# Side-chain swaps in a nanobody against PqqA binding protein

How can a binder cover greasy side chains when charged groups that prefer water lie right beside them? This site on PqqA binding protein, from Pseudomonadota, poses that problem: its helices and loops mix nonpolar residues with aspartates and glutamates. Every structure and outcome here is computed, and none is measured.

Target sequence: MGEPRRVAFDHSVPLSIAKYFRFQWEPAQNCHVLLYPEGMVKLPGSAGEIMKRVDGTKSLDSIVEALQSAFPEAPDLRADVVDFLEVAHGNGWIRPANAQ

Starting nanobody: ELQLVESGGGLVQAGGSLTVSCAASGFDIYFLNLGWSRQAPGKERELVAYIIGDEITFYEDTVKGRFTISRDNAKNTLYLQMNSLKPEDTAMYYCARLYLNTGREVYWGQGTQVTVSG

Modelled complex:
């Protein structure tokens, strides 16, 4: 099976969009995107909702809490959000704050 | 009650196409990481496609380029479009919620049989 490259990170540190990308809503794609010099990554649906909360101030734990509050009908989302953000980290889309 | 109900299976000629679907009830699939597994007679269940978020997809090598996983969040439904079907694709197809960091797969349904003749 082709497997995603997943890179773990400290769940307690704030996460931000990596500086290489610009995160925005793209009307032509009807979804959020990450823009970079050679193209774009589409972030439709739940991917966009998660990445909206990757704002440099929220840890993984805080992002899950914000999503559970905004979507109270959703099941326990923690594992799904962890899996998504570890893939996002492996793709270089996000940057955990350096605790050094 | 929480259910994932697979449907759309059937008998199809080699080279044909078929779409199987998995309708969820009792919970919303919007944030869930989901996949399709299959089990042929006498074989272990194998994950053949999965979707993380809405668009990040992965496929087993033997189905890549022929199968497409997708989701319709408004219908609370996961799909597997299967093209260029081969007799080797004959199996019971199941959908599941996936936990990639532990490798856990959670199944609720009975599966849908796909049989490829020829």
């Amino acid at each position: 099976m082709g497997e995603p490259r997943r890179v773990a990170f400290d769940h307690s540190v704030p996460l931000s969009i990596a500086k290489y990308f610009r995160f925005q809503w793209e009307p032509a794609q009807n979804c959020h995107v990450l823009l970079y010099p050679e193209g774009m990554v589409k972030l439709p649906g739940s991917a966009g909702e998660i990445m909206k909360r990757v704002d440099g101030t929220k840890s993984l734990d805080s992002i899950v809490e914000a999503l559970q509050s905004a979507f109270p009908e959703a099941p326990d989302l923690r594992a799904d959000v962890v899996d998504f953000l570890e893939v996002a980290h492996g793709n270089g889309w996000i940057r955990p704050a350096n605790a050094q | 009650e929480l259910q994932l109900v697979e449907s759309g299976g059937g008998l199809v000629q080699a080279g044909g196409s078929l779409t199987v679907s998995c309708a969820a009830s009792g919970f919303d699939i919007y944030f869930l990481n989901l996949g399709w597994s299959r089990q042929a007679p006498g074989k272990e269940r194998e994950l053949v496609a999965y979707i993380i978020g809405d668009e990040i997809t992965f496929y087993e090598d033997t189905v890549k380029g022929r199968f497409t996983i997708s989701r319709d969040n408004a219908k609370n439904t996961l799909y597997l479009q299967m093209n260029s079907l081969k007799p080797e694709d004959t199996a019971m197809y199941y959908c599941a919620r996936l936990y990639l960091n532990t490798g856990r797969e959670v199944y609720w349904g009975q599966g849908t049989q796909v049989t490829v003749s020829g």

Numbering runs sequentially along each chain and follows no antibody scheme. Each candidate makes one swap in a binding loop (CDR) of the reference, the best design so far.

1. What happens to binding with serine in place of the binder's Asp28? It is predicted to go up, and this candidate becomes the reference. Either residue at this CDR1 position only grazes target Pro75, though binder Tyr30 gains contact with target Phe71. Removing a negative charge near an acidic surface may help, but the direct contacts do not explain the gain.

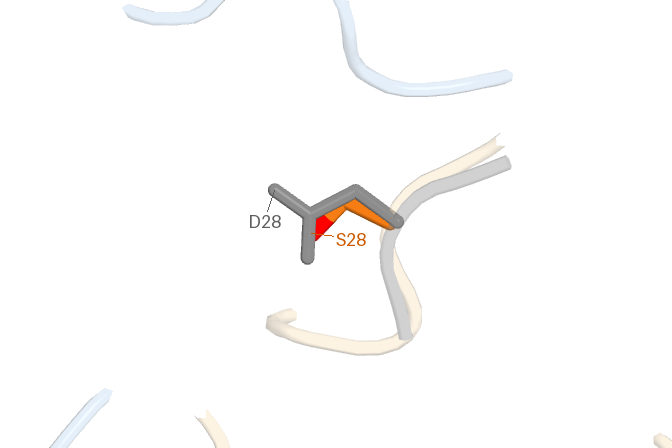
Serine (orange) in place of binder Asp28 (gray), with no target residue, otherwise blue, near enough to draw. Throughout, dashed lines are the polar contacts of just the one model drawn; a bond that most other predictions lack is treated as absent in the text.

2. Does lysine in place of the binder's Leu32 favour or disfavour binding? It is predicted to do neither, so the reference stands. In CDR1, leucine rests against target Pro75, whereas lysine hydrogen-bonds to that residue's backbone. Other contacts come and go, including the loss of binder Tyr30's backbone bond to target Ser46, and the changes plausibly cancel.

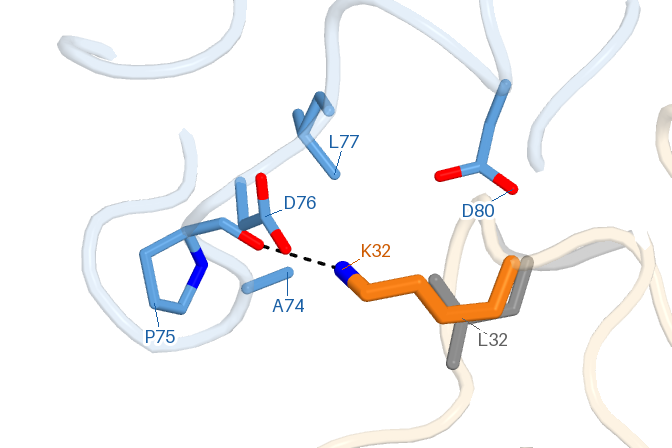
Lysine in place of binder Leu32, beside target Pro75, Asp76 and Asp80.

3. How does binding shift, if at all, with arginine in place of the binder's Asn33? The prediction shifts sharply downward, and asparagine stays. This CDR1 residue lies against Asp80 on a target helix, with hydrogen bonds involving both residues' backbones. Arginine might seem a natural partner for aspartate, but the candidate cannot be placed reliably on the target. Its long side chain may simply not fit.

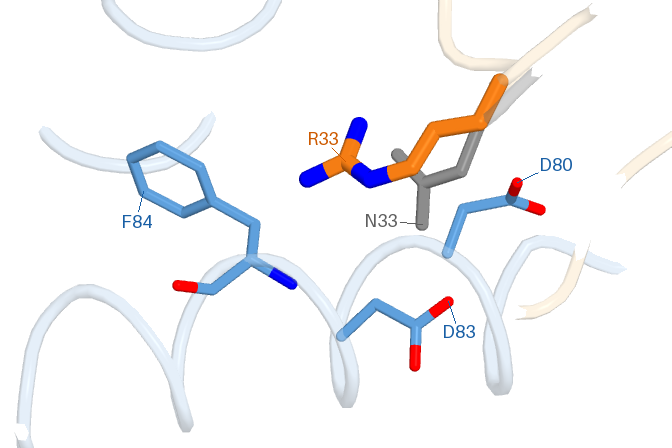
Arginine in place of binder Asn33, with target Asp80, Asp83 and Phe84.

4. Suppose phenylalanine stands in place of the binder's Asn33: does the nanobody become a poorer binder? Yes, a far poorer one by prediction, and the swap is dropped. No dependable model shows what replaces asparagine's bonds to target Asp80. Since a charged and a nonpolar replacement both fare badly, their shared bulk is the likelier cause.

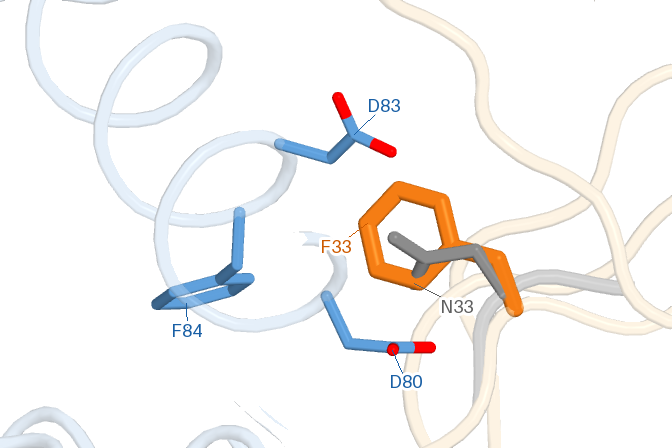
Phenylalanine in place of binder Asn33, with target Asp80, Asp83 and Phe84.

5. Would one anticipate a drop in predicted binding with histidine in place of the binder's Tyr30? Yes, weaker binding is predicted, so the reference is unchanged. The CDR1 tyrosine spreads across target Gly45, Ser46, Glu49 and Phe71 and hydrogen-bonds to the Gly45 backbone. Histidine bonds to the Ser46 backbone and covers only Ser46 and Phe71. Its smaller, more polar ring probably buries this patch less well.

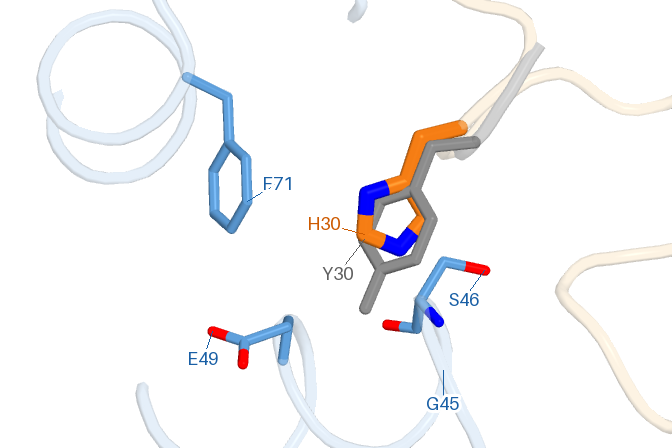
Histidine in place of binder Tyr30, near target Gly45, Ser46, Glu49 and Phe71.

6. What happens to binding with arginine in place of the binder's Tyr50? It is computed to fall a long way, and tyrosine is kept. In the reference, this CDR2 ring leans on target Pro4, while the arginine candidate has no trustworthy bound arrangement. Aromatic rings pair well with proline, and a flexible, charged chain may be a poor substitute even with target Glu3 nearby.

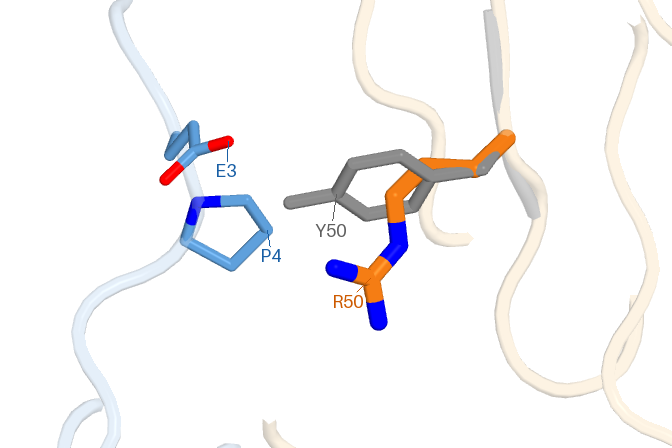
Arginine in place of binder Tyr50, laid onto the reference's pose beside target Glu3 and Pro4.

7. Is binding favoured or disfavoured by tyrosine in place of the binder's Gly53? It is predicted to be strongly disfavoured, so glycine remains. This CDR2 glycine only brushes target Ser46, and with tyrosine the complex cannot be modelled with confidence. There may be no room for a ring, or the loop may need a backbone shape that glycine adopts most easily.

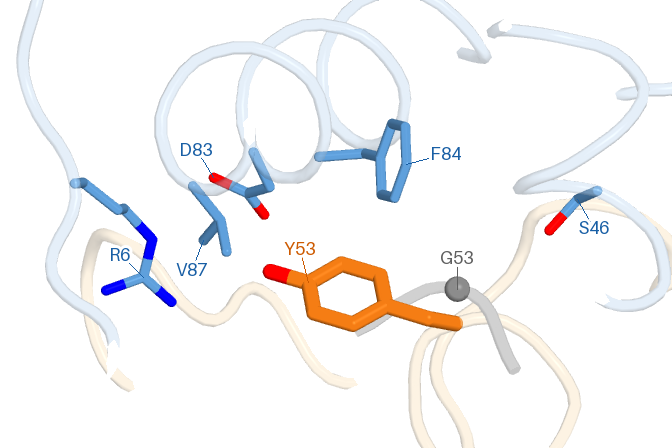
Tyrosine in place of binder Gly53, among target Arg6, Ser46, Asp83, Phe84 and Val87.

8. Which way, if any, does binding shift with phenylalanine in place of the binder's Tyr30? Predicted binding shifts upward, and the swap joins Ser28 in the reference. The ring still covers target Gly45, Ser46, Glu49 and Phe71, and the backbone still bonds to Ser46. Only the hydrogen bond to Gly45 disappears, which suggests that it does not repay the cost of stripping water from tyrosine's hydroxyl.

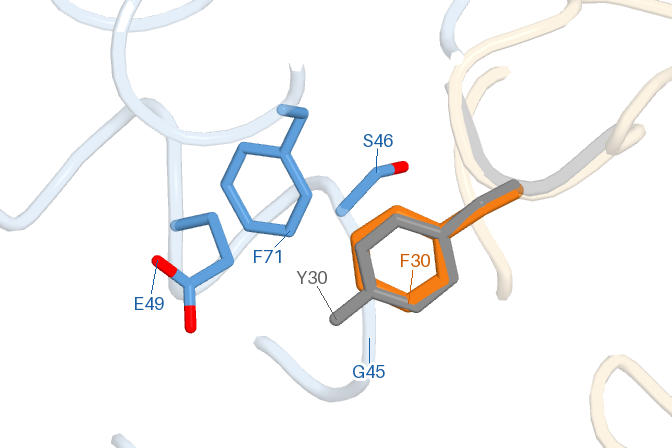
Phenylalanine in place of binder Tyr30, near target Gly45, Ser46, Glu49 and Phe71.

9. Suppose the binder carries tryptophan in place of Phe31: is it a poorer binder? No, it is modelled as about equally good, and the reference keeps phenylalanine. That CDR1 ring nestles among target Ile50, Leu67, Phe71 and Leu77, alongside Ser46 and Glu49. Tryptophan exchanges Ile50 for target Ala74, while binder Phe30 loses touch with Phe71. This largely hydrophobic pocket seems to accept a bigger ring without rewarding it.

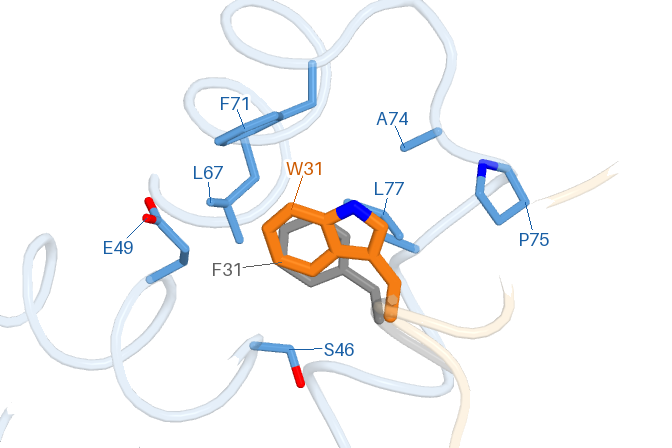
Tryptophan in place of binder Phe31, among target Leu67, Phe71, Ala74 and Leu77.

10. Should arginine in place of the binder's Leu32 be expected to weaken binding? Yes, weaker binding is expected, and leucine stays. Leucine here only skims target Pro75 and Asp80, whereas arginine bonds to the backbones of target Pro75 and Asp76 and forms a salt bridge with Asp80. Further hydrogen bonds appear elsewhere, but binder Phe30 loses its backbone bond to target Ser46. The new bonds may not cover the cost of dehydrating charges and rearranging the loop.

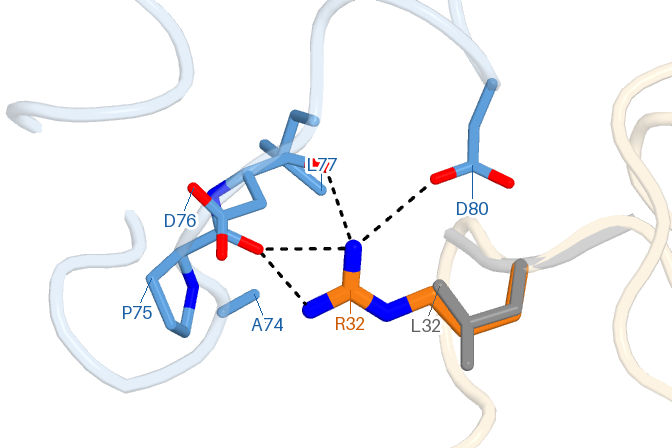
Arginine in place of binder Leu32, beside target Pro75, Asp76 and Asp80.

11. What becomes of binding with valine in place of the binder's Phe31? It is predicted to drop steeply, so the candidate is set aside. Valine gives up all of phenylalanine's pocket contacts and scarcely reaches target Asp80. Binder Phe30 also loses its backbone bond to target Ser46. Since tryptophan is tolerated, the pocket appears to need a large side chain as well as a nonpolar one.

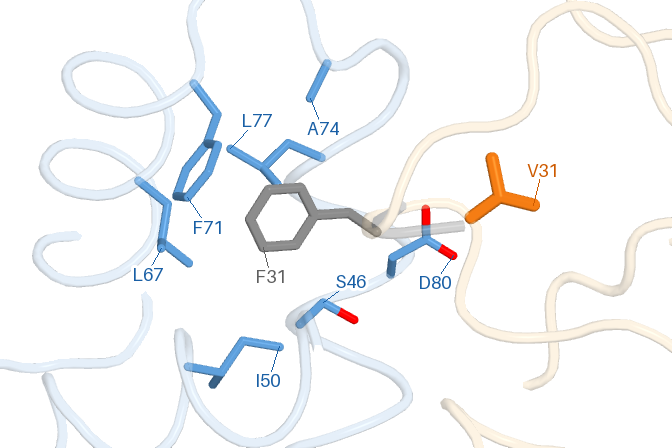
Valine in place of binder Phe31, with target Ile50, Leu67, Phe71, Leu77 and Asp80.

12. Does leucine in place of the binder's Phe30 work for or against binding? It is computed to work against it, and phenylalanine is retained. Leucine keeps the backbone bond to target Ser46 and still touches Ser46 and Phe71, but no longer meets Gly45 or Glu49. Histidine loses the same packing, which suggests that a broad six-membered ring spans this surface best.

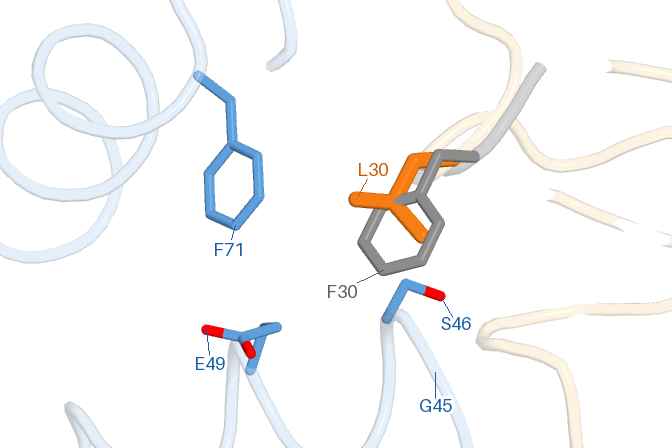
Leucine in place of binder Phe30, near target Gly45, Ser46, Glu49 and Phe71.

13. Does binding shift with lysine in place of the binder's Phe58? It shifts downward in the prediction, leaving the reference as it is. The CDR2 ring lies along target Gly2, Glu3 and Pro4, whereas lysine touches only Pro4 and forms no salt bridge with Glu3. Lost nonpolar cover probably outweighs the gains elsewhere, such as binder Leu47 and Tyr50 reaching target Met1.

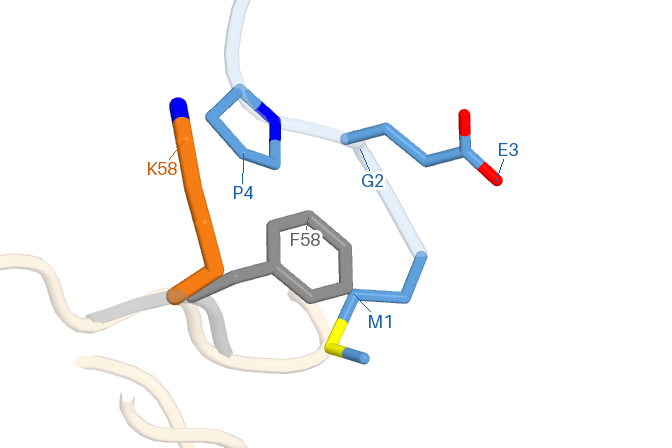
Lysine in place of binder Phe58, alongside target Met1, Gly2, Glu3 and Pro4.

14. Suppose leucine sits in place of the binder's Phe58: does binding suffer? No, it is predicted to be about as good as before, and the swap is not carried forward. Like phenylalanine, leucine contacts target Gly2, Glu3 and Pro4, with some packing gained and some lost elsewhere. Taken with the lysine result, this implies that nonpolar character matters more here than aromaticity.

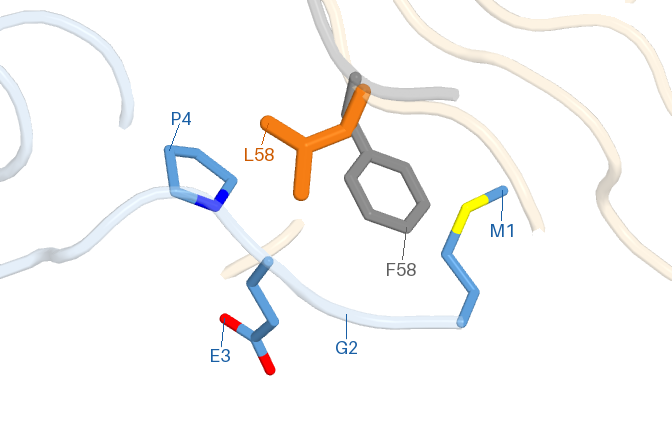
Leucine in place of binder Phe58, alongside target Met1, Gly2, Glu3 and Pro4.

15. Would threonine in place of the binder's Asn33 be expected to reduce binding? No, better binding is predicted, and this candidate becomes the reference. Threonine keeps the bond from its own backbone to target Asp80, gives up asparagine's other contacts there, and hydrogen-bonds to target Asp83. In CDR3, binder Asn101 gains a bond to target Arg6, while binder Leu100 loses its backbone bonds to Arg6 and Asp83. A compact hydroxyl side chain seems to suit a space that excludes arginine and phenylalanine.

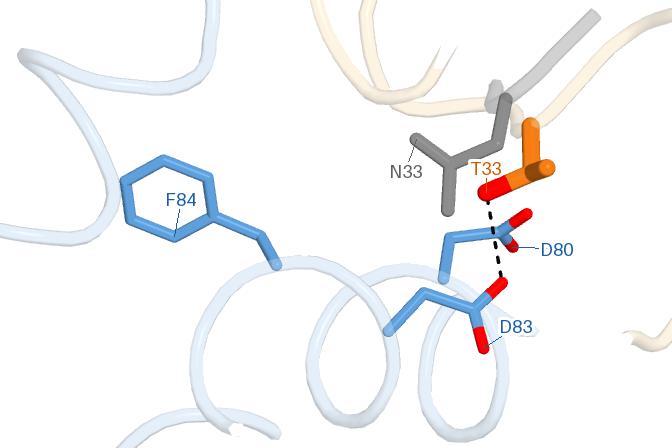
Threonine in place of binder Asn33, with target Asp80, Asp83 and Phe84.

16. What happens to binding with histidine in place of the binder's Leu32? It is expected to go down, so leucine remains. Both residues rest against target Pro75 and Asp80, and histidine adds a hydrogen bond to Asp80, so the contacts alone do not explain the loss. Arginine also engages Asp80 and fares worse, whereas the tolerated lysine does not, hinting that polar pairing with it from here is costly.

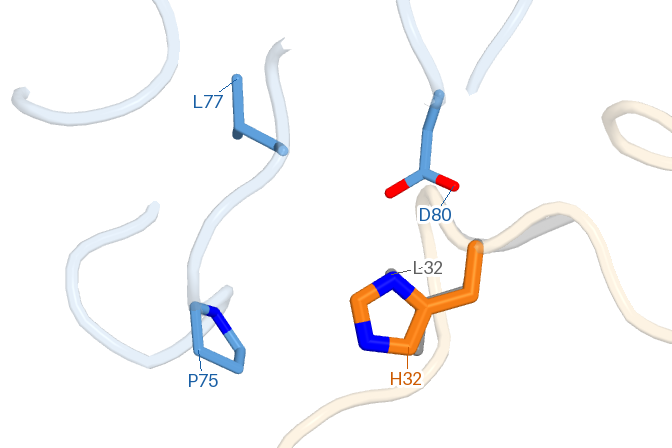
Histidine in place of binder Leu32, beside target Pro75, Leu77 and Asp80.

The best design overall is candidate 15, with serine in place of Asp28, phenylalanine in place of Tyr30 and threonine in place of Asn33. It is predicted to bind far better than the starting nanobody, and its interface is modelled with confidence.

Final nanobody: ELQLVESGGGLVQAGGSLTVSCAASGFSIFFLTLGWSRQAPGKERELVAYIIGDEITFYEDTVKGRFTISRDNAKNTLYLQMNSLKPEDTAMYYCARLYLNTGREVYWGQGTQVTVSG

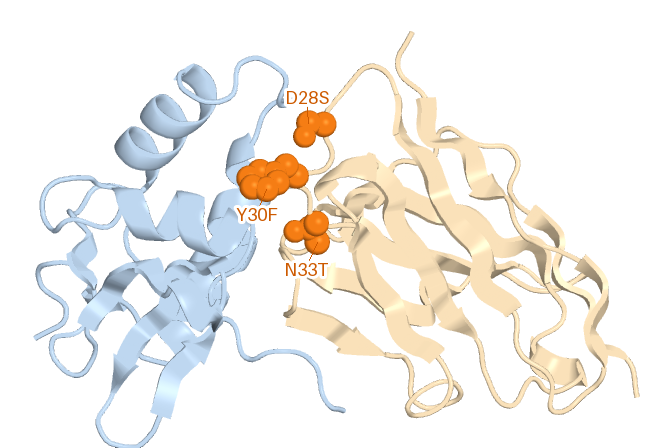
The whole final complex, with the target pale blue, the binder pale orange, and binder Ser28, Phe30 and Thr33 as orange spheres.

For this target, the predictions favour an aromatic pair in CDR1: phenylalanine at binder position 30 to span target Gly45, Ser46, Glu49 and Phe71, and phenylalanine or tryptophan at position 31 to fill the hydrophobic pocket. They favour a small polar residue at position 33, with threonine the best of those tried against target Asp80 and Asp83, and serine over aspartate at position 28. In CDR2, they favour tyrosine at 50 and phenylalanine or leucine at 58 along the target's N-terminal stretch, with glycine at 53. Binder Ile52 and Ile56 also cover target Phe84, and binder Arg97 forms a salt bridge with target Asp80, though no swap tests them.

The predictions argue against bulk at binder positions 33 and 53, smaller side chains at 30 and 31, positive charge at 50 and 58, and arginine or histidine at 32, where leucine suffices. Although the site is acidic, none of the added positive charges improves predicted binding, and close fit appears to be a better guide than extra polar bonds.